A binder for this site on the Streptomyces SMI1/KNR4 family protein faced a problem of mixed chemistry. The surface combined nonpolar side chains from helices, strands and loops with serines and acidic residues. Covering nonpolar groups generally favors association, whereas polar groups that lose their water need new hydrogen-bonding partners.

The target sequence was: MLVFGVENQGGFFWSLLWSLDGPEADPTVWFREFDEEPIAEQEPLSGFLIQFSLFEASMSADYVALPRRLTAAQAARLTEALHLVPLRPFWPWAPTHFYVAPGLVVHVSSEDGEEFDVWAGASHRSALAPLADLPVDWIRFDG

The starting design, a minibinder of 63 residues, was: MTEEERDEIIDEIVDEVFDAVDPNGSGAEPKERLKEIWRVVAEAYGLDDILPEIKEFLRKLLN

Structure prediction before any mutation:
């Protein structure tokens, strides 16, 4: 098992299973919380690496938009102006989709399909403009 | 491809993603860790053939 990604607080990690016949082309990525059974990511390694890169970059952005949890209707309004990254959901515990616009990467997560968590990372304040008029409760809005 | 060619494509991939949202470089440490993850995984699992496709996917996606 090759462990290659660990959340900063050490709460979970991603790994690759090493088969007896050697590595597969484009293998399954396994998500694991400590003492839990591993769960397969829906994207194989190639898609997972794209997702993980978008996640890390958005979390590192200086300009952030972070609302309180959204309803499904609010999440639909937020993503309507953005472009869906055409990959399967990231993160098995809270299936996450990525959306983009110029200078903006947004990830939208839901455990139950009813309440949604959103993080938007932006290169500049004006990149957050597509989100400015949404009827949501902002914890942080740097735009 | 050679190791140097792979590393260059990986650098371009990760730079493309980070430049999209962090052009001022405040996330330099997470960015460099991500490049290292890409290098280790791409070499271990033979991703060379798909790296140009991933780069093109991200270029179209982020531009």

Every structure and outcome described here was computed, and none was measured in an experiment.

In the starting model, all three binder helices met the target. The first lay against target S53, L54, E56 and A57 and reached the neighboring strands. The second stretched from target F52 toward W18 and P27, and the third ran from target L45 to V85 and V100. Each variant was compared with the parent, the best design up to that point, and a mutation was carried forward only if it improved on that parent.

## Variant 1: position 54

Mutation of I to D at position 54, in the third helix, decreased predicted affinity. The isoleucine had rested against target I50, and with aspartate the binder could not be placed reliably. A carboxylate is costly to remove from water, and a hydrocarbon neighbor probably offered nothing in return.

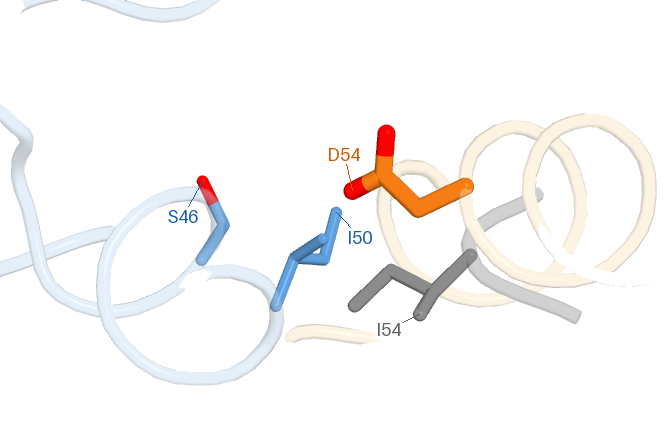
The mutation I to D at position 54, with the old side chain in gray, the new one in orange, and target S46 and I50 in blue. The close-ups each come from a single predicted structure, whose polar contacts are dashed; some don't hold up in repeat predictions, and the text doesn't count them.

## Variant 2: position 18

In the first helix, F to Q at position 18 was predicted to destabilize the complex. The parent's ring lay across target E56 and A57, but the variant's binding geometry was uncertain. A flexible amide may have been a poor substitute for a flat ring that could cover both the alanine methyl group and the carbon stem of the glutamate.

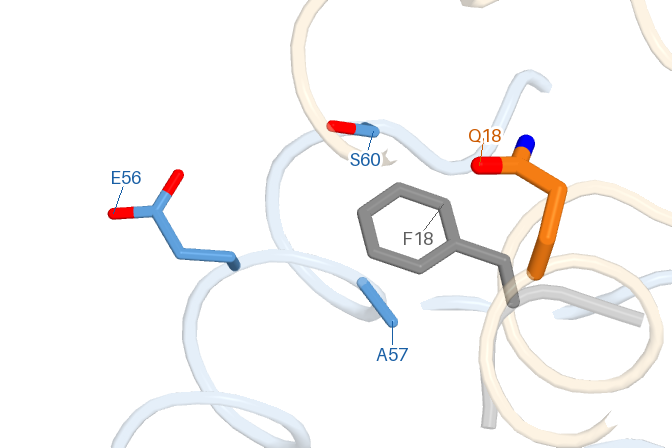
F to Q at position 18, with the variant superimposed on the parent's pose beside target E56, A57 and S60.

## Variant 3: position 61

The variant with L to F at position 61 underperformed in silico. Near the end of the third helix, the leucine had fitted against target V85 and V100, while phenylalanine gave no dependable model of the complex. Both residues are hydrophobic, so the larger, more rigid shape of the ring was the likely difficulty.

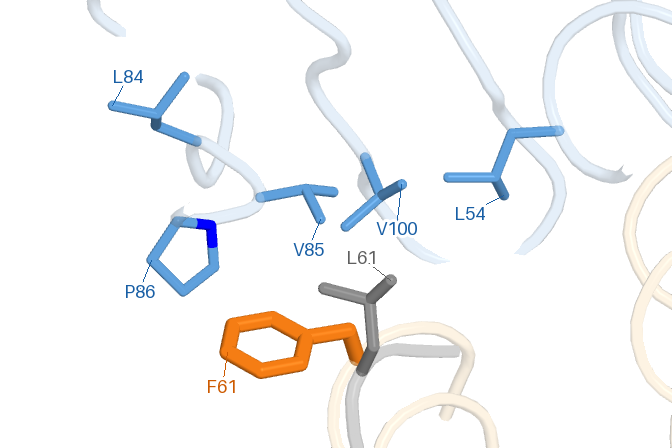
L to F at position 61, among target L54, L84, V85, P86 and V100.

## Variant 4: position 37

Changing I to V at position 37, in the second helix, was predicted to be damaging. The isoleucine had contacted target F4, and the variant's position on the target could not be established. Valine keeps the branched shape but is one carbon smaller, which suggested that reaching the target ring mattered.

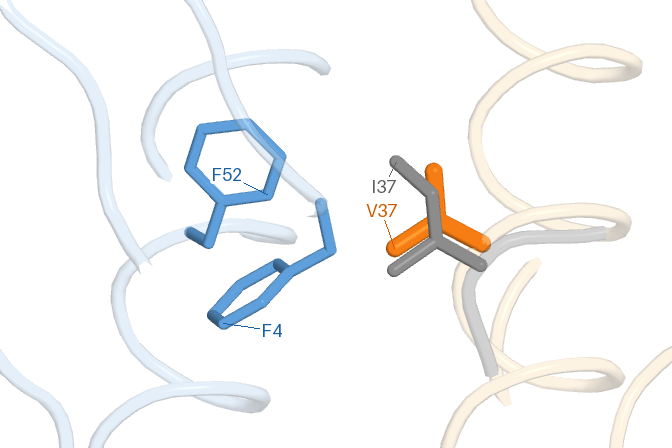
I to V at position 37, beside target F4 and F52.

## Variant 5: position 27

Predicted affinity decreased with G to L at position 27, in the loop after the first helix. The glycine had only grazed target S60, and the variant yielded no trustworthy arrangement, so contacts did not explain the loss. Glycine allows backbone angles that are unfavorable for leucine, and the loop may have relied on that freedom.

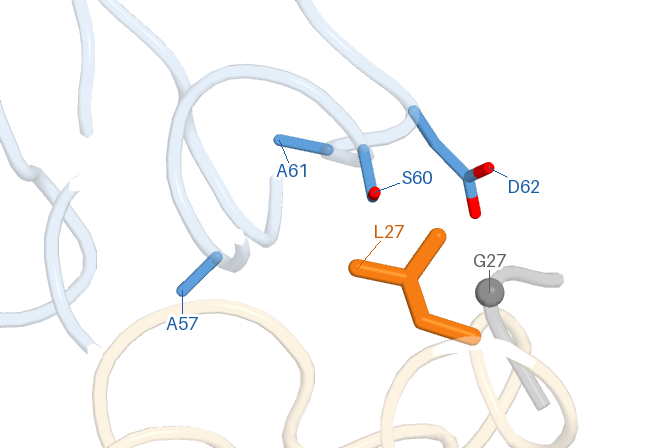
G to L at position 27, near target A57, S60, A61 and D62.

## Variant 6: position 26

In the same loop, S to N at position 26 increased predicted affinity. Serine had formed a hydrogen bond with target D62. Asparagine preserved that bond and also settled against the aspartate, so its longer side chain plausibly improved the fit while still supplying a donor to the carboxylate. This variant became the parent.

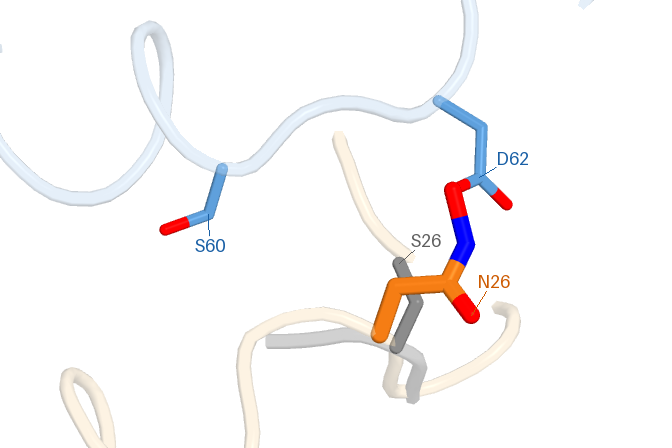
S to N at position 26, with target S60 and D62.

## Variant 7: position 45

The mutation Y to F at position 45, in the second helix, was predicted to be tolerated, with essentially no change from the parent. Tyrosine had contacted target L16, P27 and L45 in that parent. Phenylalanine kept these partners and added target L2, W18 and P23, while binder R33 gained a salt bridge to target E56. The hydroxyl group therefore seemed dispensable, but the extra contacts brought no net benefit, and Y45 was retained.

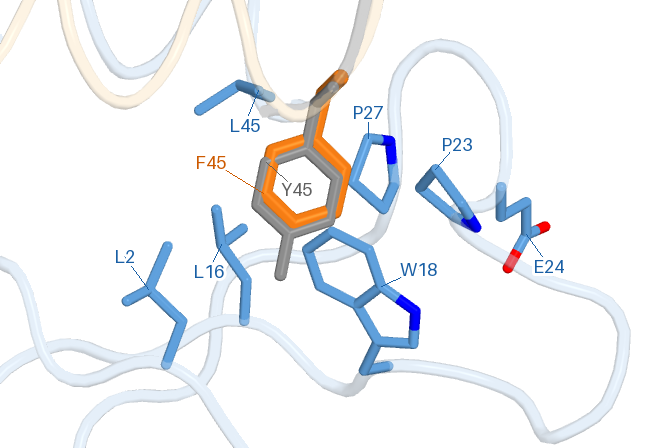
Y to F at position 45, surrounded by target L2, L16, W18, P23, E24, P27 and L45.

## Variant 8: position 21

A change of V to Y at position 21 was predicted to destabilize the complex severely. At the end of the first helix, the valine had nestled among target A57, A61, L104, V105, G121 and A122. No reliable placement emerged with tyrosine, most likely because this compact, nonpolar pocket had too little room for a phenol ring.

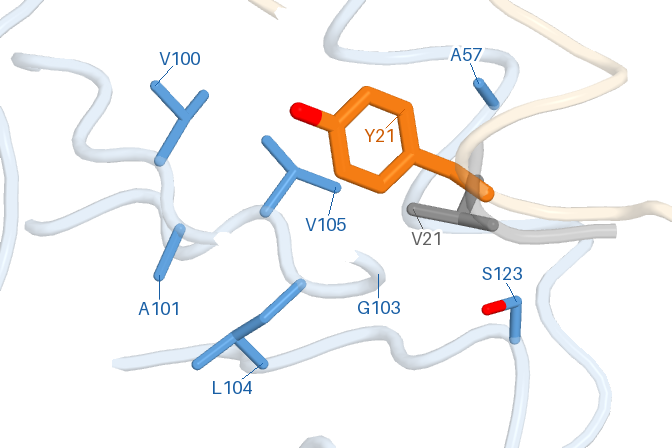
V to Y at position 21, with target residues including A57, V100, L104, V105 and S123.

## Variant 9: position 34

With L to W at position 34, predicted affinity decreased sharply. This leucine of the second helix had lain against target F52 and S53, and its replacement left the binding mode unresolved. The bulky indole may have held the binder helix away from the target helix.

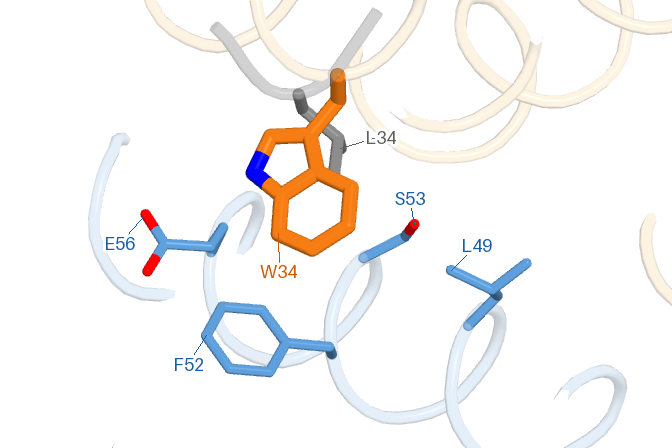
L to W at position 34, near target L49, F52, S53 and E56.

## Variant 10: position 57

In the third helix, F to L at position 57 underperformed the parent in silico. The ring had spanned target I50, V85 and P86, whereas leucine made only glancing contact with target I50. Binder I54 also lost its contact with target S46, although binder Y45 gained one with target W18. Leucine was apparently too small to bridge the target's helix and loop.

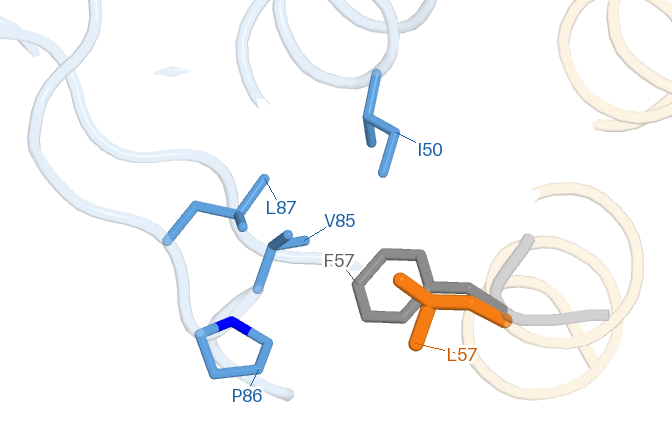
F to L at position 57, with target I50, V85, P86 and L87.

## Variant 11: position 18

The mutation F to K at position 18 was predicted to be highly damaging. In this parent the ring covered target E56, A57 and S60, and with lysine the complex could not be modelled convincingly. A positive charge might have seemed a good match for target E56, but the lysine and glutamine results together implied that nonpolar coverage mattered more.

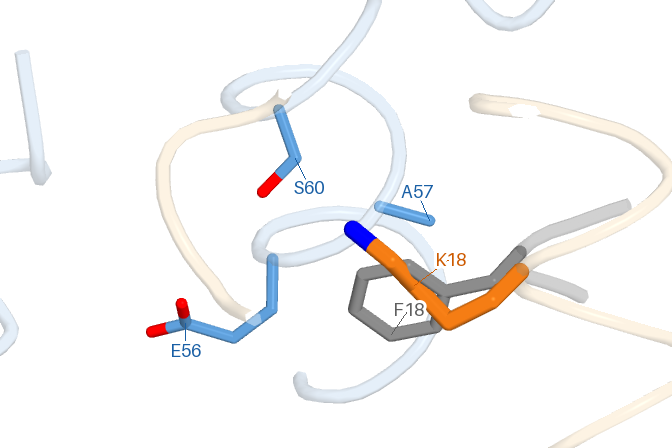
F to K at position 18, with the variant overlaid on the parent's pose near target E56, A57 and S60.

## Variant 12: position 50

Predicted affinity increased greatly with I to T at position 50, in the third helix. Isoleucine had pressed against target S46, which threonine only brushed, and binder F57 gained a contact with target L87. A smaller, more polar residue may have suited the serine and let the helix settle differently, though the contacts alone did not account for so large a gain. The variant, carrying N26 and T50, became the parent.

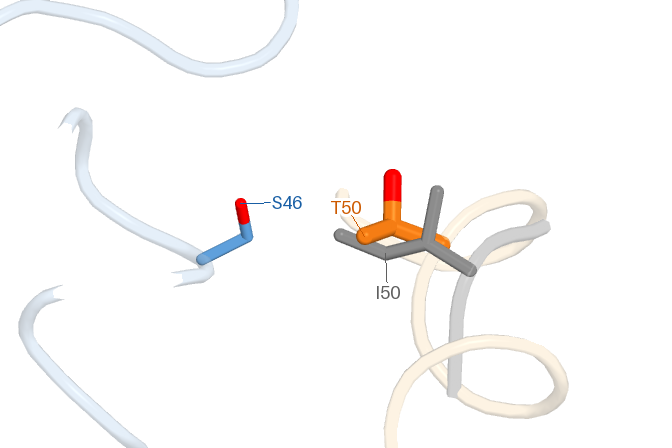
I to T at position 50, beside target S46.

## Variant 13: position 62

Near the binder's C terminus, L to M at position 62 was predicted to destabilize the complex strongly. Leucine had made marginal contact with target V100, and methionine made similarly faint contacts with target L54, V100 and V105. These small differences left the size of the loss unexplained.

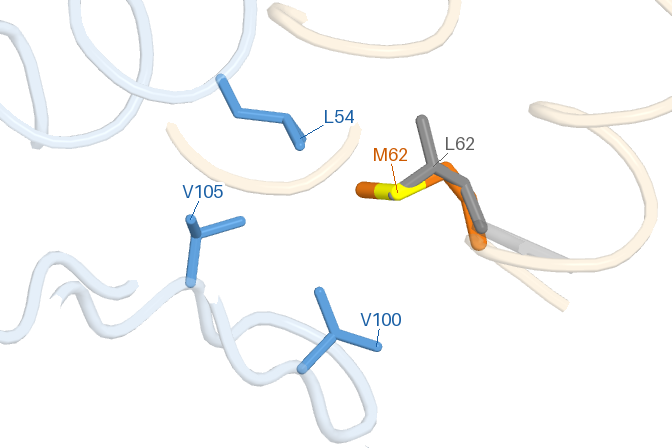
L to M at position 62, near target L54, V100 and V105.

## Variant 14: position 57

The variant with F to M at position 57 underperformed in silico by a wide margin. The parent's ring reached target I50, V85, P86 and L87, of which methionine retained only P86 and L87. As with leucine, a nonpolar chain seemed unable to replace the breadth of the ring.

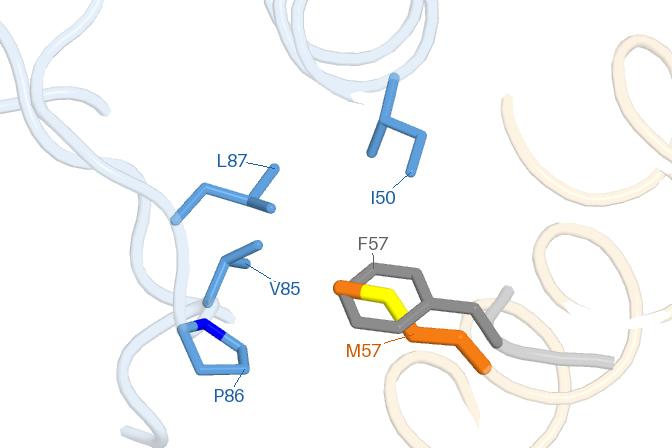
F to M at position 57, among target I50, V85, P86 and L87.

## Variant 15: position 57

Mutation of F to E at position 57 caused a large decrease in predicted affinity. Where phenylalanine had engaged target I50, V85, P86 and L87, glutamate gave no well-defined complex. It presumably combined the loss of the ring with the cost of bringing a charge to a hydrophobic patch.

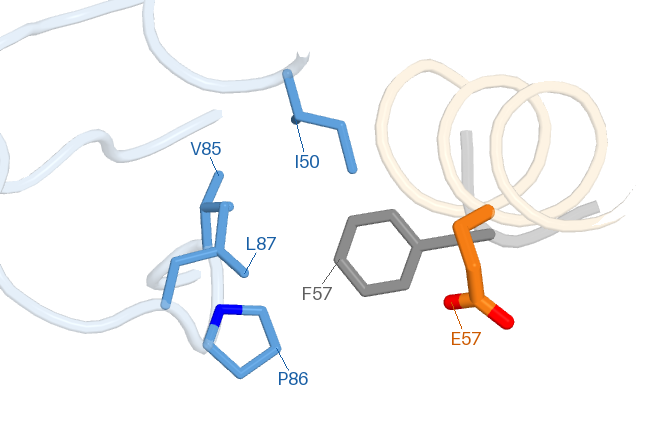
F to E at position 57, beside target I50, V85, P86 and L87.

## Variant 16: position 41

In the second helix, V to A at position 41 was predicted to be advantageous. Both residues contacted target L45, so no new partner explained the gain. Alanine favors helices more than valine does, and its smaller size may also have eased the fit. This variant became the parent, adding A41 to N26 and T50.

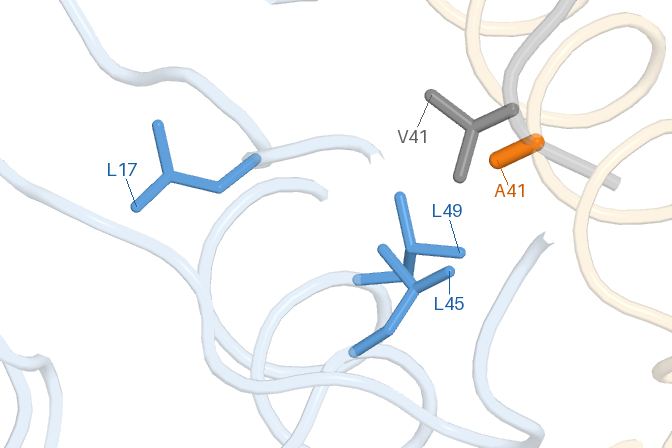
V to A at position 41, with target L17, L45 and L49.

## Variant 17: position 38

Predicted affinity was about unchanged by W to Y at position 38, in the second helix. Like tryptophan, tyrosine lay against target L49 and hydrogen-bonded to target S53, and it added a hydrogen bond to the L49 backbone. Binder F18, I37 and T50 gained contacts with target S60, F52 and S46, respectively, while binder L47 lost target L45. Either polar aromatic residue appeared able to fill the role, and W38 was kept.

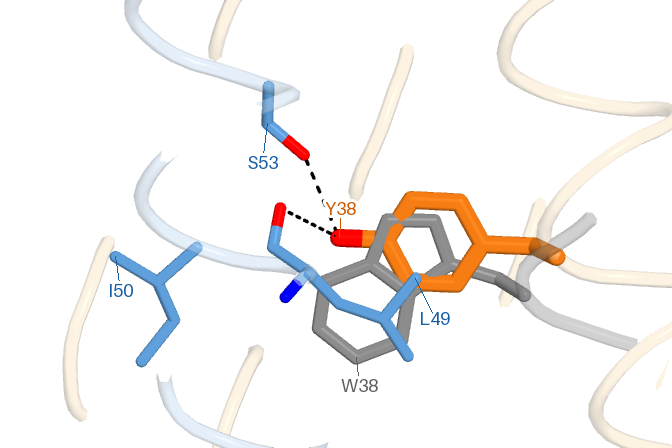
W to Y at position 38, near target L49, I50 and S53.

## The resulting design and its interface

The best design combined S to N at position 26, I to T at position 50 and V to A at position 41. It far outperformed the starting design in silico, and its interface was predicted with confidence.

Its sequence was: MTEEERDEIIDEIVDEVFDAVDPNGNGAEPKERLKEIWRVAAEAYGLDDTLPEIKEFLRKLLN

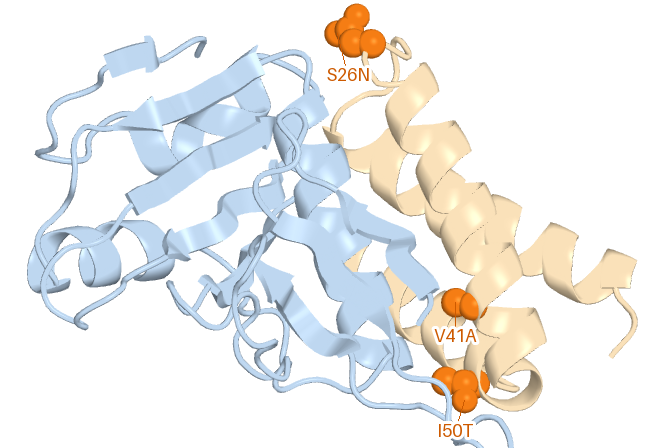
The whole final complex, with the target in pale blue, the binder in pale orange and the side chains that differ from the start as orange spheres.

The predictions favored a largely nonpolar interface with side chains closely matched to each patch. Aromatic rings were preferred at binder F18, over target E56 and A57, and at binder F57, across target I50, V85 and P86. Compact V21 suited the pocket around target A57 and L104, while the aliphatic binder residues L34, I37, I54 and L61 covered target F52, F4, I50 and V85, respectively. Binder position 38 accepted either tryptophan or tyrosine as a partner for target S53, and position 45 accepted tyrosine or phenylalanine.

Around these residues, the predictions favored asparagine at binder position 26 to hydrogen-bond with target D62, a small alanine at 41 beside target L45, and threonine at 50. They also favored keeping binder G27 and L62, despite their minimal contacts. They weighed against charged or polar replacements at positions 18, 54 and 57, larger aromatic residues at 21, 34 and 61, and smaller or more flexible side chains at 37 and 57.